The residue that gives this site its character is a leucine, an oily side chain with acidic neighbours on either side of it in the sequence. It belongs to Ribonuclease P protein component 2 from Candidatus Aenigmatarchaeota archaeon, part of the enzyme that trims precursor tRNA. The binder is an antibody Fv, with a heavy chain (HC) and a light chain (LC). Nobody has measured binding here: every structure and every outcome below is computed by a prediction model.

Target sequence: MREKKRYIVFRIHSEQPVPYHSLKSAIIDSLLEFLGENDFAKAKPRLIKNLCNGKEGFLQTSPKWVDPCKFALALVHQVADQKIIIQTIKVAGTIKSGKLALIANKKFP

Starting binder sequence: VH: EVQLVESGGGLVQPGGSLRLSCAASGFTISKYWMSWVRQAPGKGLEWVANIRHKGDRKYYLDSLKGRFTISRDNAKNSLYLQMNSLRAEDTAVYYCARALLPADLILAPWGQGTLVTVSS VL: DIQMTQSPSSLSASVGDRVTITCRASQGVDDDLAWYQQKPGKAPKLLLYAIDDLESGVPSRFSGSGSGTDFTLTISSLQPEDFATYYCQQYKYFRLTFGQGTKVEIK

Folding the sequences together gives this model.
């Protein structure tokens, strides 16, 4: 049976684009703090490097863990010595759907 | 300049104990996970332990659990490794290393290492 | 634990050669893969992380590729200062593992 995937599609509000590795480090730390080690392993969260551009990103997880992961993202308030806000745009079943949601959100911020 | 300097290595009998120290300068360790990595003479790198920046989570190579304890003192900008019940196979150079980014366990910089020799 | 297996264990090469070192993980590590260089008597030095991102000050002749479980470090034109031992490292979860190392020697 194929494991279902979900993509938490988000926008980053910050003065400067956020470097991928700094963003990943902050998100992983928040996930560990909120979920704990065991649930982190079950959630299998993955920030998708080639879909992160400093202003937007995709966090892959499984359906059960979407809401806890969204909460952990919301708790991230500082990366690379700048204050940030991570805004969830959509929870998408495909990368294509997530990209469309980012385009639509840009038109109506 | 960002630096890590290990100390406390030396010769010890099997069953003995040592405490390694790692002094950081040029940055504050309080933002970073810290690691110990060892290398036996002529052998490869072996991860020993990690500690989260707050000190509230610690991870060990399974074979060392119960014998080694990683700790940090963020106020003194220092990392420690308490090694108990030492065995000959613990003979190695012990390196202190910093996570390159907060909570991302890519190791840079490394200290110069301190030699621990466990021998009768 | 995730085991990291490097190949070859050693190789001999001449200045100017293209050198390729492989690293295989026993299970998927996504893009959480780093490479280190170590010269005798010295601490390891970070070369690459996230498969293919160069650390500051590392020459562009070093490159990385791969995904999931199979990764490659390439030195496009070997220089005298590149004779060293190279290690891969996974950092997918909060326990780290290194490959056993690949020694690159002068021919």
């Amino acid at each position: 049976m194929r494991e279902k995937k979900r993509y938490i599609v988000f926008r980053i509000h910050s003065e400067q684009p956020v470097p991928y590795h700094s963003l990943k480090s902050a998100i992983i730390d928040s996930l560990l703090e909120f979920l704990g080690e065991n649930d982190f392993a079950k959630a299998k969260p993955r920030l998708i490097k080639n879909l992160c551009n400093g202003k937007e990103g995709f966090l892959q997880t499984s359906p059960k863990w979407v809401d806890p992961c969204k909460f952990a993202l919301a708790l991230v308030h500082q990366v690379a010595d700048q204050k940030i806000i991570i805004q969830t745009i959509k929870v998408a079943g495909t990368i294509k759907s997530g990209k469309l949601a980012l385009i639509a959100n840009k038109k109506f911020p | 300049e960002v630096q890590l300097v290990e100390s406390g290595g030396g010769l010890v009998q099997p069953g003995g104990s040592l405490r390694l120290s790692c002094a950081a300068s040029g940055f504050t360790i309080s933002k970073y996970w810290m690691s110990w990595v060892r290398q036996a003479p002529g052998k490869g790198l072996e991860w020993v332990a990690n500690i989260r920046h707050k000190g509230d989570r610690k991870y060990y190579l399974d074979s060392l659990k119960g014998r080694f304890t990683i700790s940090r003192d963020n106020a003194k900008n220092s990392l420690y490794l308490q090694m108990n019940s030492l065995r000959a196979e613990d003979t190695a150079v012990y390196y202190c290393a910093r996570a390159l980014l907060p909570a991302d366990l890519i190791l840079a910089p490394w200290g110069q290492g301190t030699l621990v020799t466990v021998s009768s | 634990d995730i085991q990291m297996t490097q190949s070859p264990s050693s190789l001999s090469a001449s200045v100017g050669d293209r050198v390729t070192i492989t690293c295989r993980a026993s299970q998927g590590v996504d893009d959480d893969l780093a490479w280190y260089q170590q010269k005798p008597g010295k601490a390891p030095k970070l070369l690459l992380y996230a498969i293919d991102d160069l650390e500051s000050g590392v020459p562009s002749r070093f490159s990385g590729s791969g995904s999931g479980t199979d990764f490659t470090l390439t030195i496009s034109s070997l220089q005298p200062e590149d004779f060293a031992t190279y290690y891969c490292q996974q950092y997918k979860y909060f326990r780290l593992t290194f490959g056993q190392g690949t020694k690159v020697e002068i021919k």

Numbering runs sequentially along each chain. The leucine is target L32, and its acidic neighbours are D29, E33 and E37. In the starting model, HC W33 and R57 rest on L32, while HC R52 and K54 form salt bridges with the acids. The light chain faces a basic patch: LC D31 and D32 pair with target K24, and LC D52 and D53 with K49. LC F94 covers I28, L32 and F40.

Step 1: HC 54, 57 and 103

The mutations are K to R at position 54, R to F at position 57 and A to N at position 103, all in HC. The variant scores far below the starting design, which stays the best design so far. K54 had a salt bridge with E33, R57 held the backbone of L32, and A103 hydrogen-bonded to S25 through its own backbone. The model no longer places the variant reliably, so its contacts can't say which mutation does the harm.

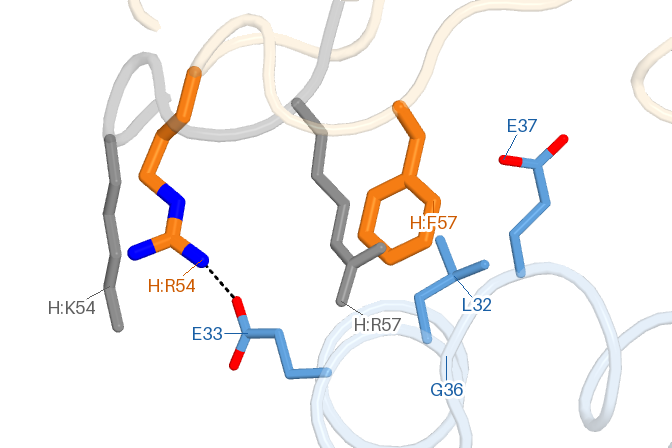
HC R57F and K54R beside target L32, E33, G36 and E37, with the old side chains gray, the new ones orange and the target's residues blue. The close-ups each come from a single predicted structure, whose polar contacts are dashed; only those that persist from model to model count as bonds in the text.

Step 2: HC 59, LC 94 and 95

Here Y to L at position 59 in HC joins F to D at position 94 and R to G at position 95 in LC. The predicted effect is strongly negative, and the best design so far is unchanged. HC Y59 lay against E37, and LC F94 against I28, L32 and F40; R95 had no steady contact. The variant's placement is unreliable. One plausible inference is that a charged aspartate suits that oily pocket poorly, though the three mutations can't be separated.

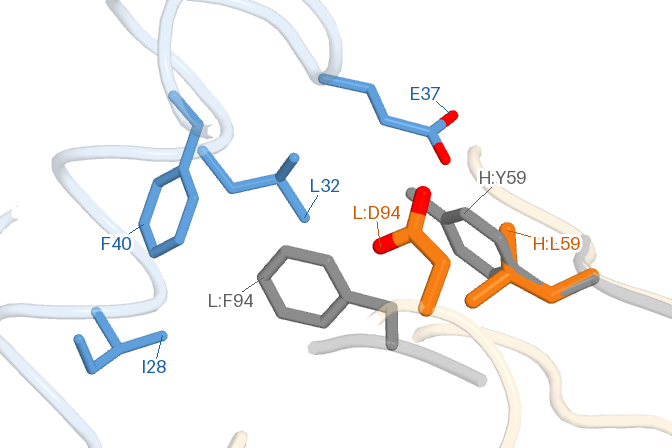
LC F94D and HC Y59L, laid onto the earlier design's pose, near target I28, L32, E37 and F40.

Step 3: HC 101

A single mutation, L to G at position 101 in CDR-H3 of HC, scores about level with the best design so far, which is kept. L101 covered H21, whereas glycine only grazes S25. The loop shifts: HC P102 now meets I28 and D29, and A103 trades its hydrogen bond to S25 for contact with K24. LC Y93 also leaves F40. The new contacts may offset the lost ones.

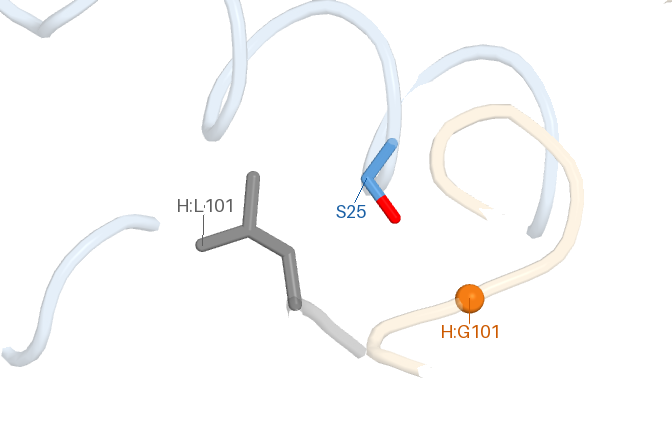
HC L101G near target S25, with the old binder laid onto the new pose.

Step 4: HC 55, 57 and 103

Three HC mutations arrive together: G to R at position 55, R to Y at position 57 and A to G at position 103. This variant scores above the starting design and is carried forward as the best design so far. R55, where glycine made no steady contact, now forms a salt bridge with E33 and holds its backbone. Y57 only skims L32, G36 and E37, and G103 loses the backbone bond to S25. Nearby, K54 switches its salt bridge from E33 to D29, and H53 hydrogen-bonds to D29. Extra positive charge facing the acids probably helps, but no single mutation can take the credit.

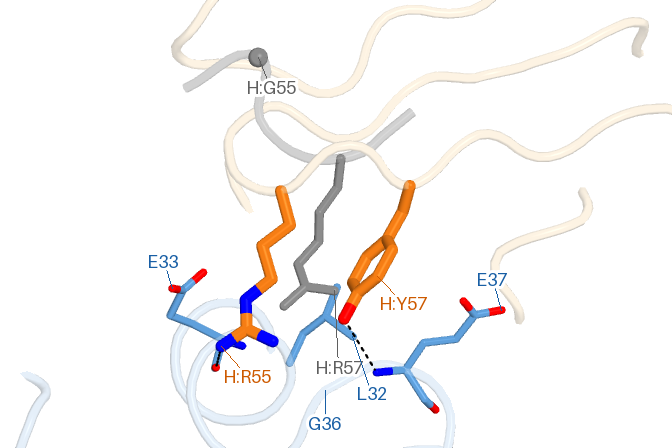
HC R57Y and G55R beside target L32, E33, G36 and E37.

Step 5: HC 52, 59 and 103

In HC, R to K at position 52, Y to N at position 59 and G to K at position 103 are combined. The variant is predicted to bind far worse than the best design so far, so none is kept. R52 had bridged D29 and E33 while lying on L32, Y59 had covered E37, and G103 had passed close to S25, I28 and D29. With no dependable pose for the variant, the contacts leave the cause open, even though lysine keeps arginine's positive charge at position 52.

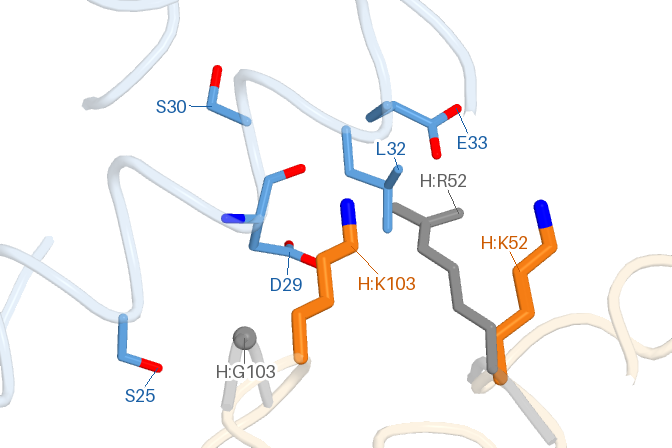
HC R52K and G103K, laid onto the earlier design's pose, near target S25, D29, S30, L32 and E33.

Step 6: HC 52 and 57

Two CDR-H2 mutations in HC, R to N at position 52 and Y to R at position 57, score far below the best design so far, which stands. R57 does well locally, resting on L32 and forming a salt bridge with E37. N52, however, makes no steady contact, and H53 loses its hydrogen bond to D29. A likely reason is that short, neutral asparagine can't replace what R52 gave D29, E33 and L32.

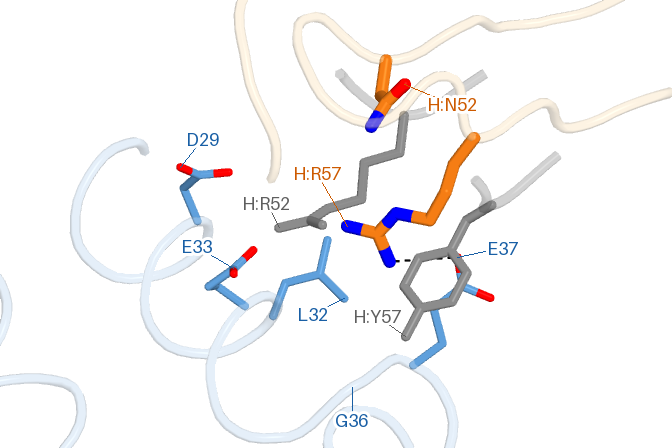
HC Y57R and R52N among target D29, L32, E33, G36 and E37.

Step 7: HC 53

H to M at position 53 in HC is tested alone, and the predicted effect is strongly negative; histidine stays. H53 hydrogen-bonds to D29, while M53 merely leans on it. Methionine's side chain is oily, so it probably makes a poor partner for an acid. Elsewhere, HC D104 and I106 lose their contacts with H21, and LC D53 gains a hydrogen bond to that residue.

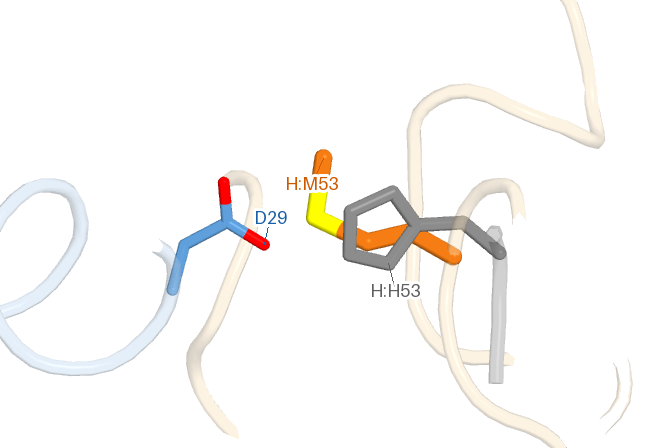
HC H53M next to target D29.

Step 8: HC 100

L to P at position 100 in CDR-H3 of HC, again alone, leaves the score about the same, and the best design so far is retained. L100 only grazed H21, and P100 touches nothing steadily. Around it, contacts are exchanged: HC D104 takes over the salt bridge with K24 from LC D31, while LC D53 gains a hydrogen bond to H21 and F94 reaches I28. HC D104 and I106 no longer rest on H21. These gains and losses may roughly cancel.

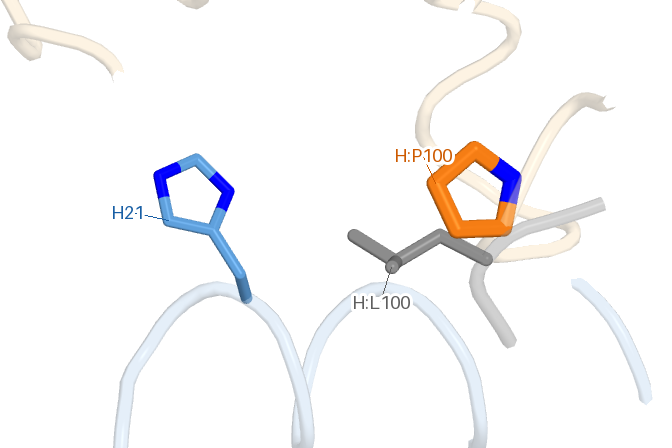
HC L100P near target H21.

Step 9: HC 52, 104 and 106

The HC mutations are R to S at position 52, D to G at position 104 and I to F at position 106. Together they are predicted to bind worse than the best design so far, and are dropped. S52 makes no steady contact where R52 paired with D29 and E33. G104 gives up D104's hydrogen bond to H21, while F106 still covers H21, as I106 did. HC P102 gains I28 and D29, but L101 leaves H21. Lost polar contacts are a reasonable explanation, shared between positions 52 and 104.

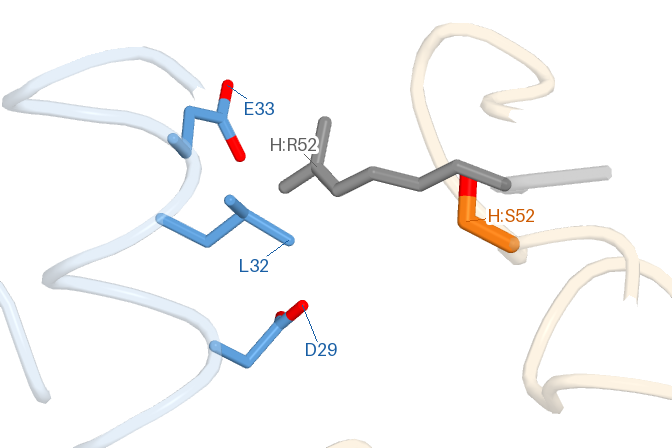
HC R52S near target D29, L32 and E33.

Step 10: LC 32

D to K at position 32 in CDR-L1 of LC is a lone charge reversal. It scores far below the best design so far, which keeps its aspartate. D32 forms a salt bridge with K24; a lysine there would set positive against positive. That repulsion is the probable cause, although the variant has no trustworthy pose in which to see it.

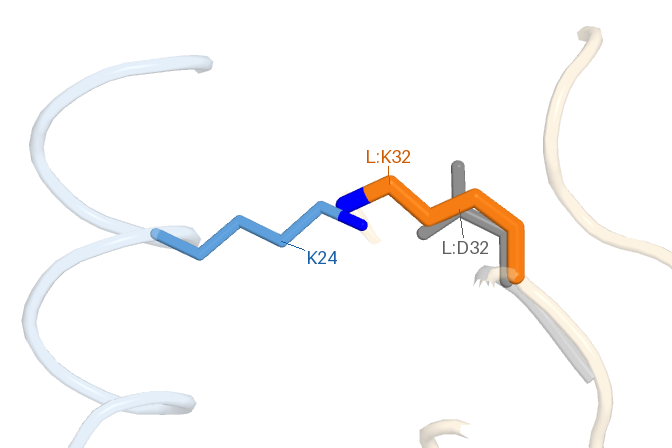
LC D32K, laid onto the earlier design's pose, near target K24.

Step 11: HC 52

R to Y at position 52 in HC, made alone, scores above the best design so far and is carried forward. Y52 gives up the salt bridges with D29 and E33 but hydrogen-bonds to D29, including its backbone, and still rests on L32. K54 now pairs with E33 as well as D29, Y57 settles on G36, and R55 loses its salt bridge with E33. Tyrosine probably suits this spot because it is both aromatic and polar, facing an oily residue beside an acid.

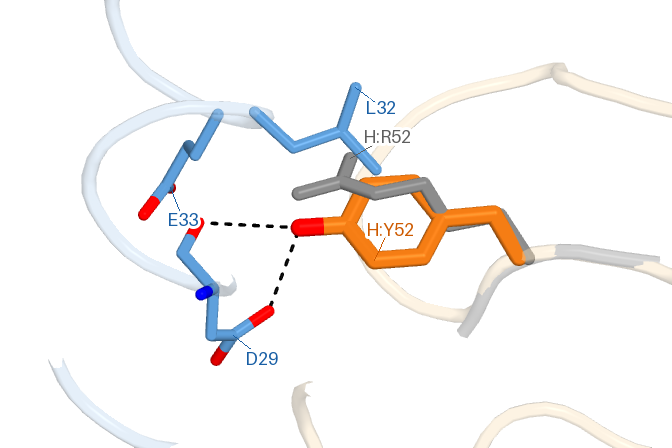
HC R52Y among target D29, L32 and E33.

Step 12: HC 104 and LC 50

One mutation falls on each chain: D to L at position 104 in HC and A to L at position 50 in LC. The predicted effect is positive, and both are carried forward. D104 only skimmed S25, while L104 lies on K24, S25 and I28. L50 keeps the backbone hydrogen bond to K49 and adds contact with Y20 and H21. Larger oily side chains probably cover more of this surface, but the two contributions are not separated.

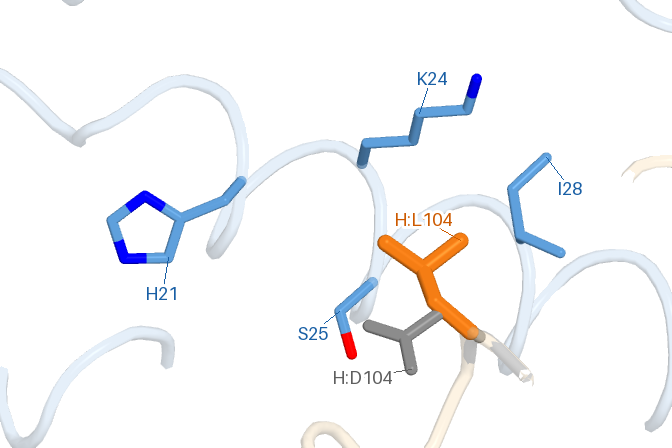
HC D104L beside target H21, K24, S25 and I28.

Step 13: HC 106

I to A at position 106 in HC leaves the score about equal to that of the best design so far, so isoleucine stays for now. Neither residue has steady contact with the target. HC L104 shifts, gaining H21 but leaving K24 and S25. A side chain without a partner can plausibly be trimmed at little cost.

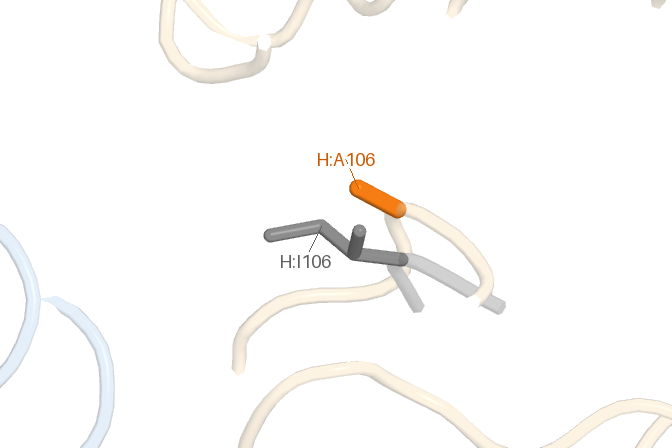
HC I106A, with no target residue close enough to be drawn.

Step 14: LC 32, 52 and 94

This step mutates LC at three places: D to W at position 32, D to L at position 52 and F to I at position 94. The variant scores far below the best design so far and is set aside. D32 had paired with K24 and D52 with K49, while F94 lay on L32 and F40. Removing two negative charges that face lysines is a likely contributor, but the pose is unreliable and the mutations are not isolated.

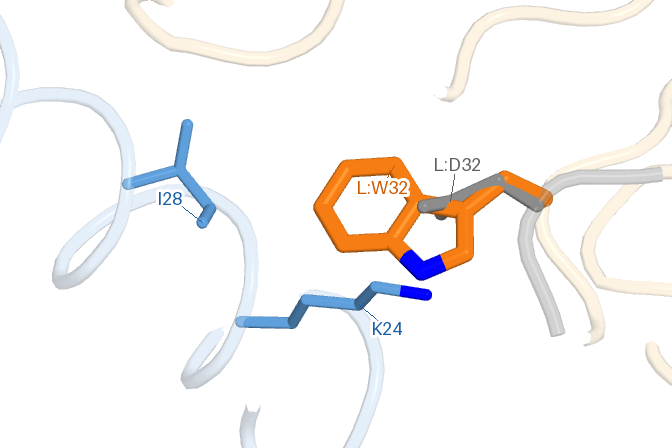
LC D32W near target K24 and I28.

Step 15: HC 100 and 106, LC 93

The set is L to I at position 100 and I to A at position 106 in HC, with Y to S at position 93 in LC. It is predicted to bind better than the best design so far, and all three mutations are carried forward. None of these positions has steady contact before or after. The one listed gain is HC L104 reaching H21, which also appeared when I106A was tried alone without improving the score. The contacts therefore don't explain the rise.

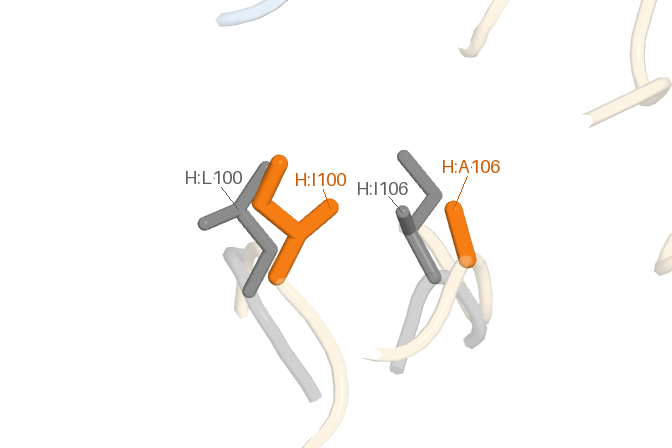
HC L100I and I106A, with no target residue close enough to be drawn.

Step 16: HC 52 and 103, LC 50

Y to N at position 52 and G to A at position 103 in HC are combined with L to A at position 50 in LC. The result scores below the best design so far, which remains in place. N52 loses every steady contact that Y52 had with D29 and L32, and K54 loses its salt bridge with D29. A50 keeps the backbone bond to K49 but leaves Y20 and H21. A103 gains contact with S25, I28 and D29, and LC D53 bonds to H21. Smaller side chains at positions 52 and 50 probably leave too little contact, in shares that can't be told apart.

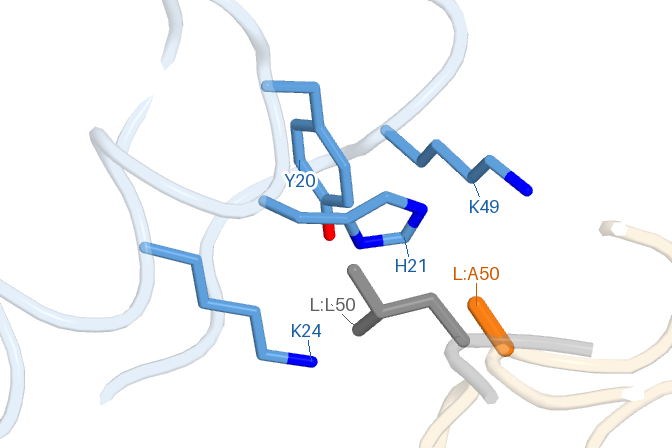
LC L50A near target Y20, H21, K24 and K49.

Step 17: HC 53 and 102, LC 49

The mutations are H to Y at position 53 and P to L at position 102 in HC, plus Y to I at position 49 in LC. The predicted effect is strongly negative, and none is kept. Yet Y53 still hydrogen-bonds to D29, L102 gains a backbone bond to S25 and contact with D29, and I49 skims H21 as Y49 did. The listed losses are Y52's bond to the D29 backbone and K54's contact with D29. They seem too modest to account for so large a fall.

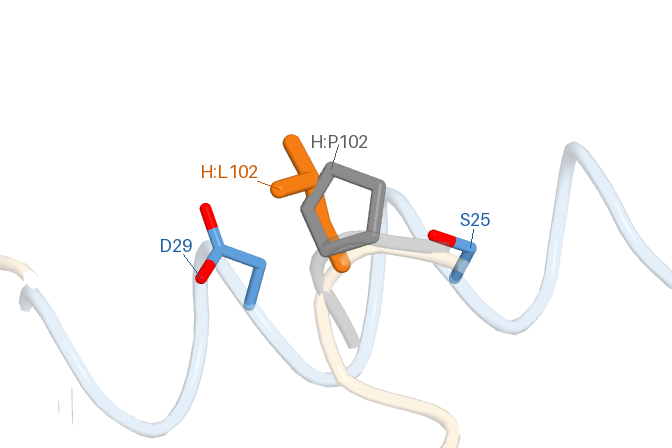
HC P102L near target S25 and D29.

Step 18: HC 52 and 54, LC 94

Y to G at position 52 and K to E at position 54 in HC go with F to A at position 94 in LC. This variant scores far below the best design so far and is not adopted. G52 just brushes E33, and E54 loses both salt bridges, leaving an acid against E33. A94 leaves L32 and F40 for E37, and HC Y57 also abandons L32 and E37. Like charges at position 54 are a probable part of the problem, though the mutations come as a group.

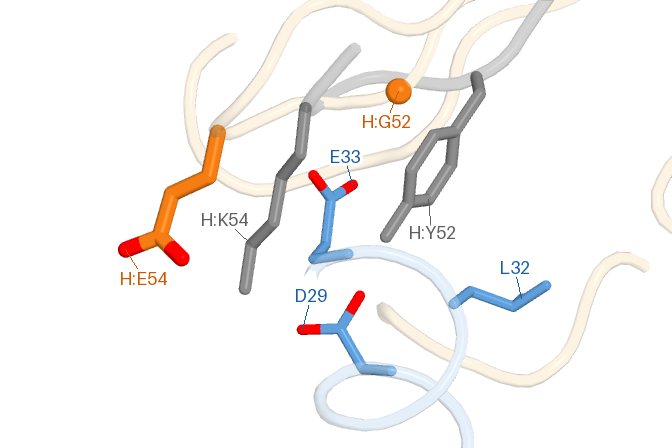
HC K54E and Y52G among target D29, L32 and E33.

What this target wants

The best design overall is the one from step 15, which is predicted to bind far better than the starting design.

Final binder sequence: VH: EVQLVESGGGLVQPGGSLRLSCAASGFTISKYWMSWVRQAPGKGLEWVANIYHKRDYKYYLDSLKGRFTISRDNAKNSLYLQMNSLRAEDTAVYYCARAILPGLLALAPWGQGTLVTVSS VL: DIQMTQSPSSLSASVGDRVTITCRASQGVDDDLAWYQQKPGKAPKLLLYLIDDLESGVPSRFSGSGSGTDFTLTISSLQPEDFATYYCQQYKSFRLTFGQGTKVEIK

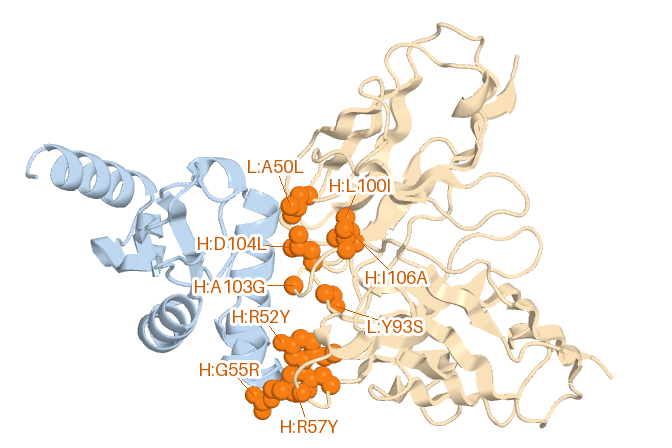
The whole final complex, with the target pale blue, the binder pale orange and the side chains that differ from the start shown as orange spheres.

Around L32 and its acids, the predictions favor a CDR-H2 that mixes aromatic and positively charged side chains. Position 52 in HC has the clearest case: tyrosine beats arginine on its own, while the variants carrying K, N, S or G there all fall, always alongside other mutations. Histidine at 53 is worth keeping, since methionine alone costs a great deal. Lysine at 54 pairs with D29 and E33; avoid an acid there. Arginine at 55 and tyrosine at 57 arrived in a successful group, so their separate value is unproven. Tyrosine at 59 contacts E37, and both variants that replaced it fell, in mixed company.

In CDR-H3, a small residue at 103 looks prudent, with glycine in the best design. Leucine at 104 gives oily cover over H21, K24 and S25. Positions 100 and 106 make no steady contact in the final model, and single changes there hardly moved the score, so they have some freedom. The same holds for 101, where even glycine was tolerated in the starting design.

The light chain needs negative charge facing K24 and K49. Aspartate at 32 is the best supported, because lysine alone is heavily penalized; those at 31, 52 and 53 fit the same pattern. Leucine at 50 adds contact with Y20 and H21, and phenylalanine at 94 covers L32 and F40. Replacing F94 with D, I or A always coincided with a large fall, though never in isolation.

Above all, avoid placing like charges against the acids or the lysines, and don't judge a variant by its contact count: steps 15 and 17 both moved in ways their contacts don't explain.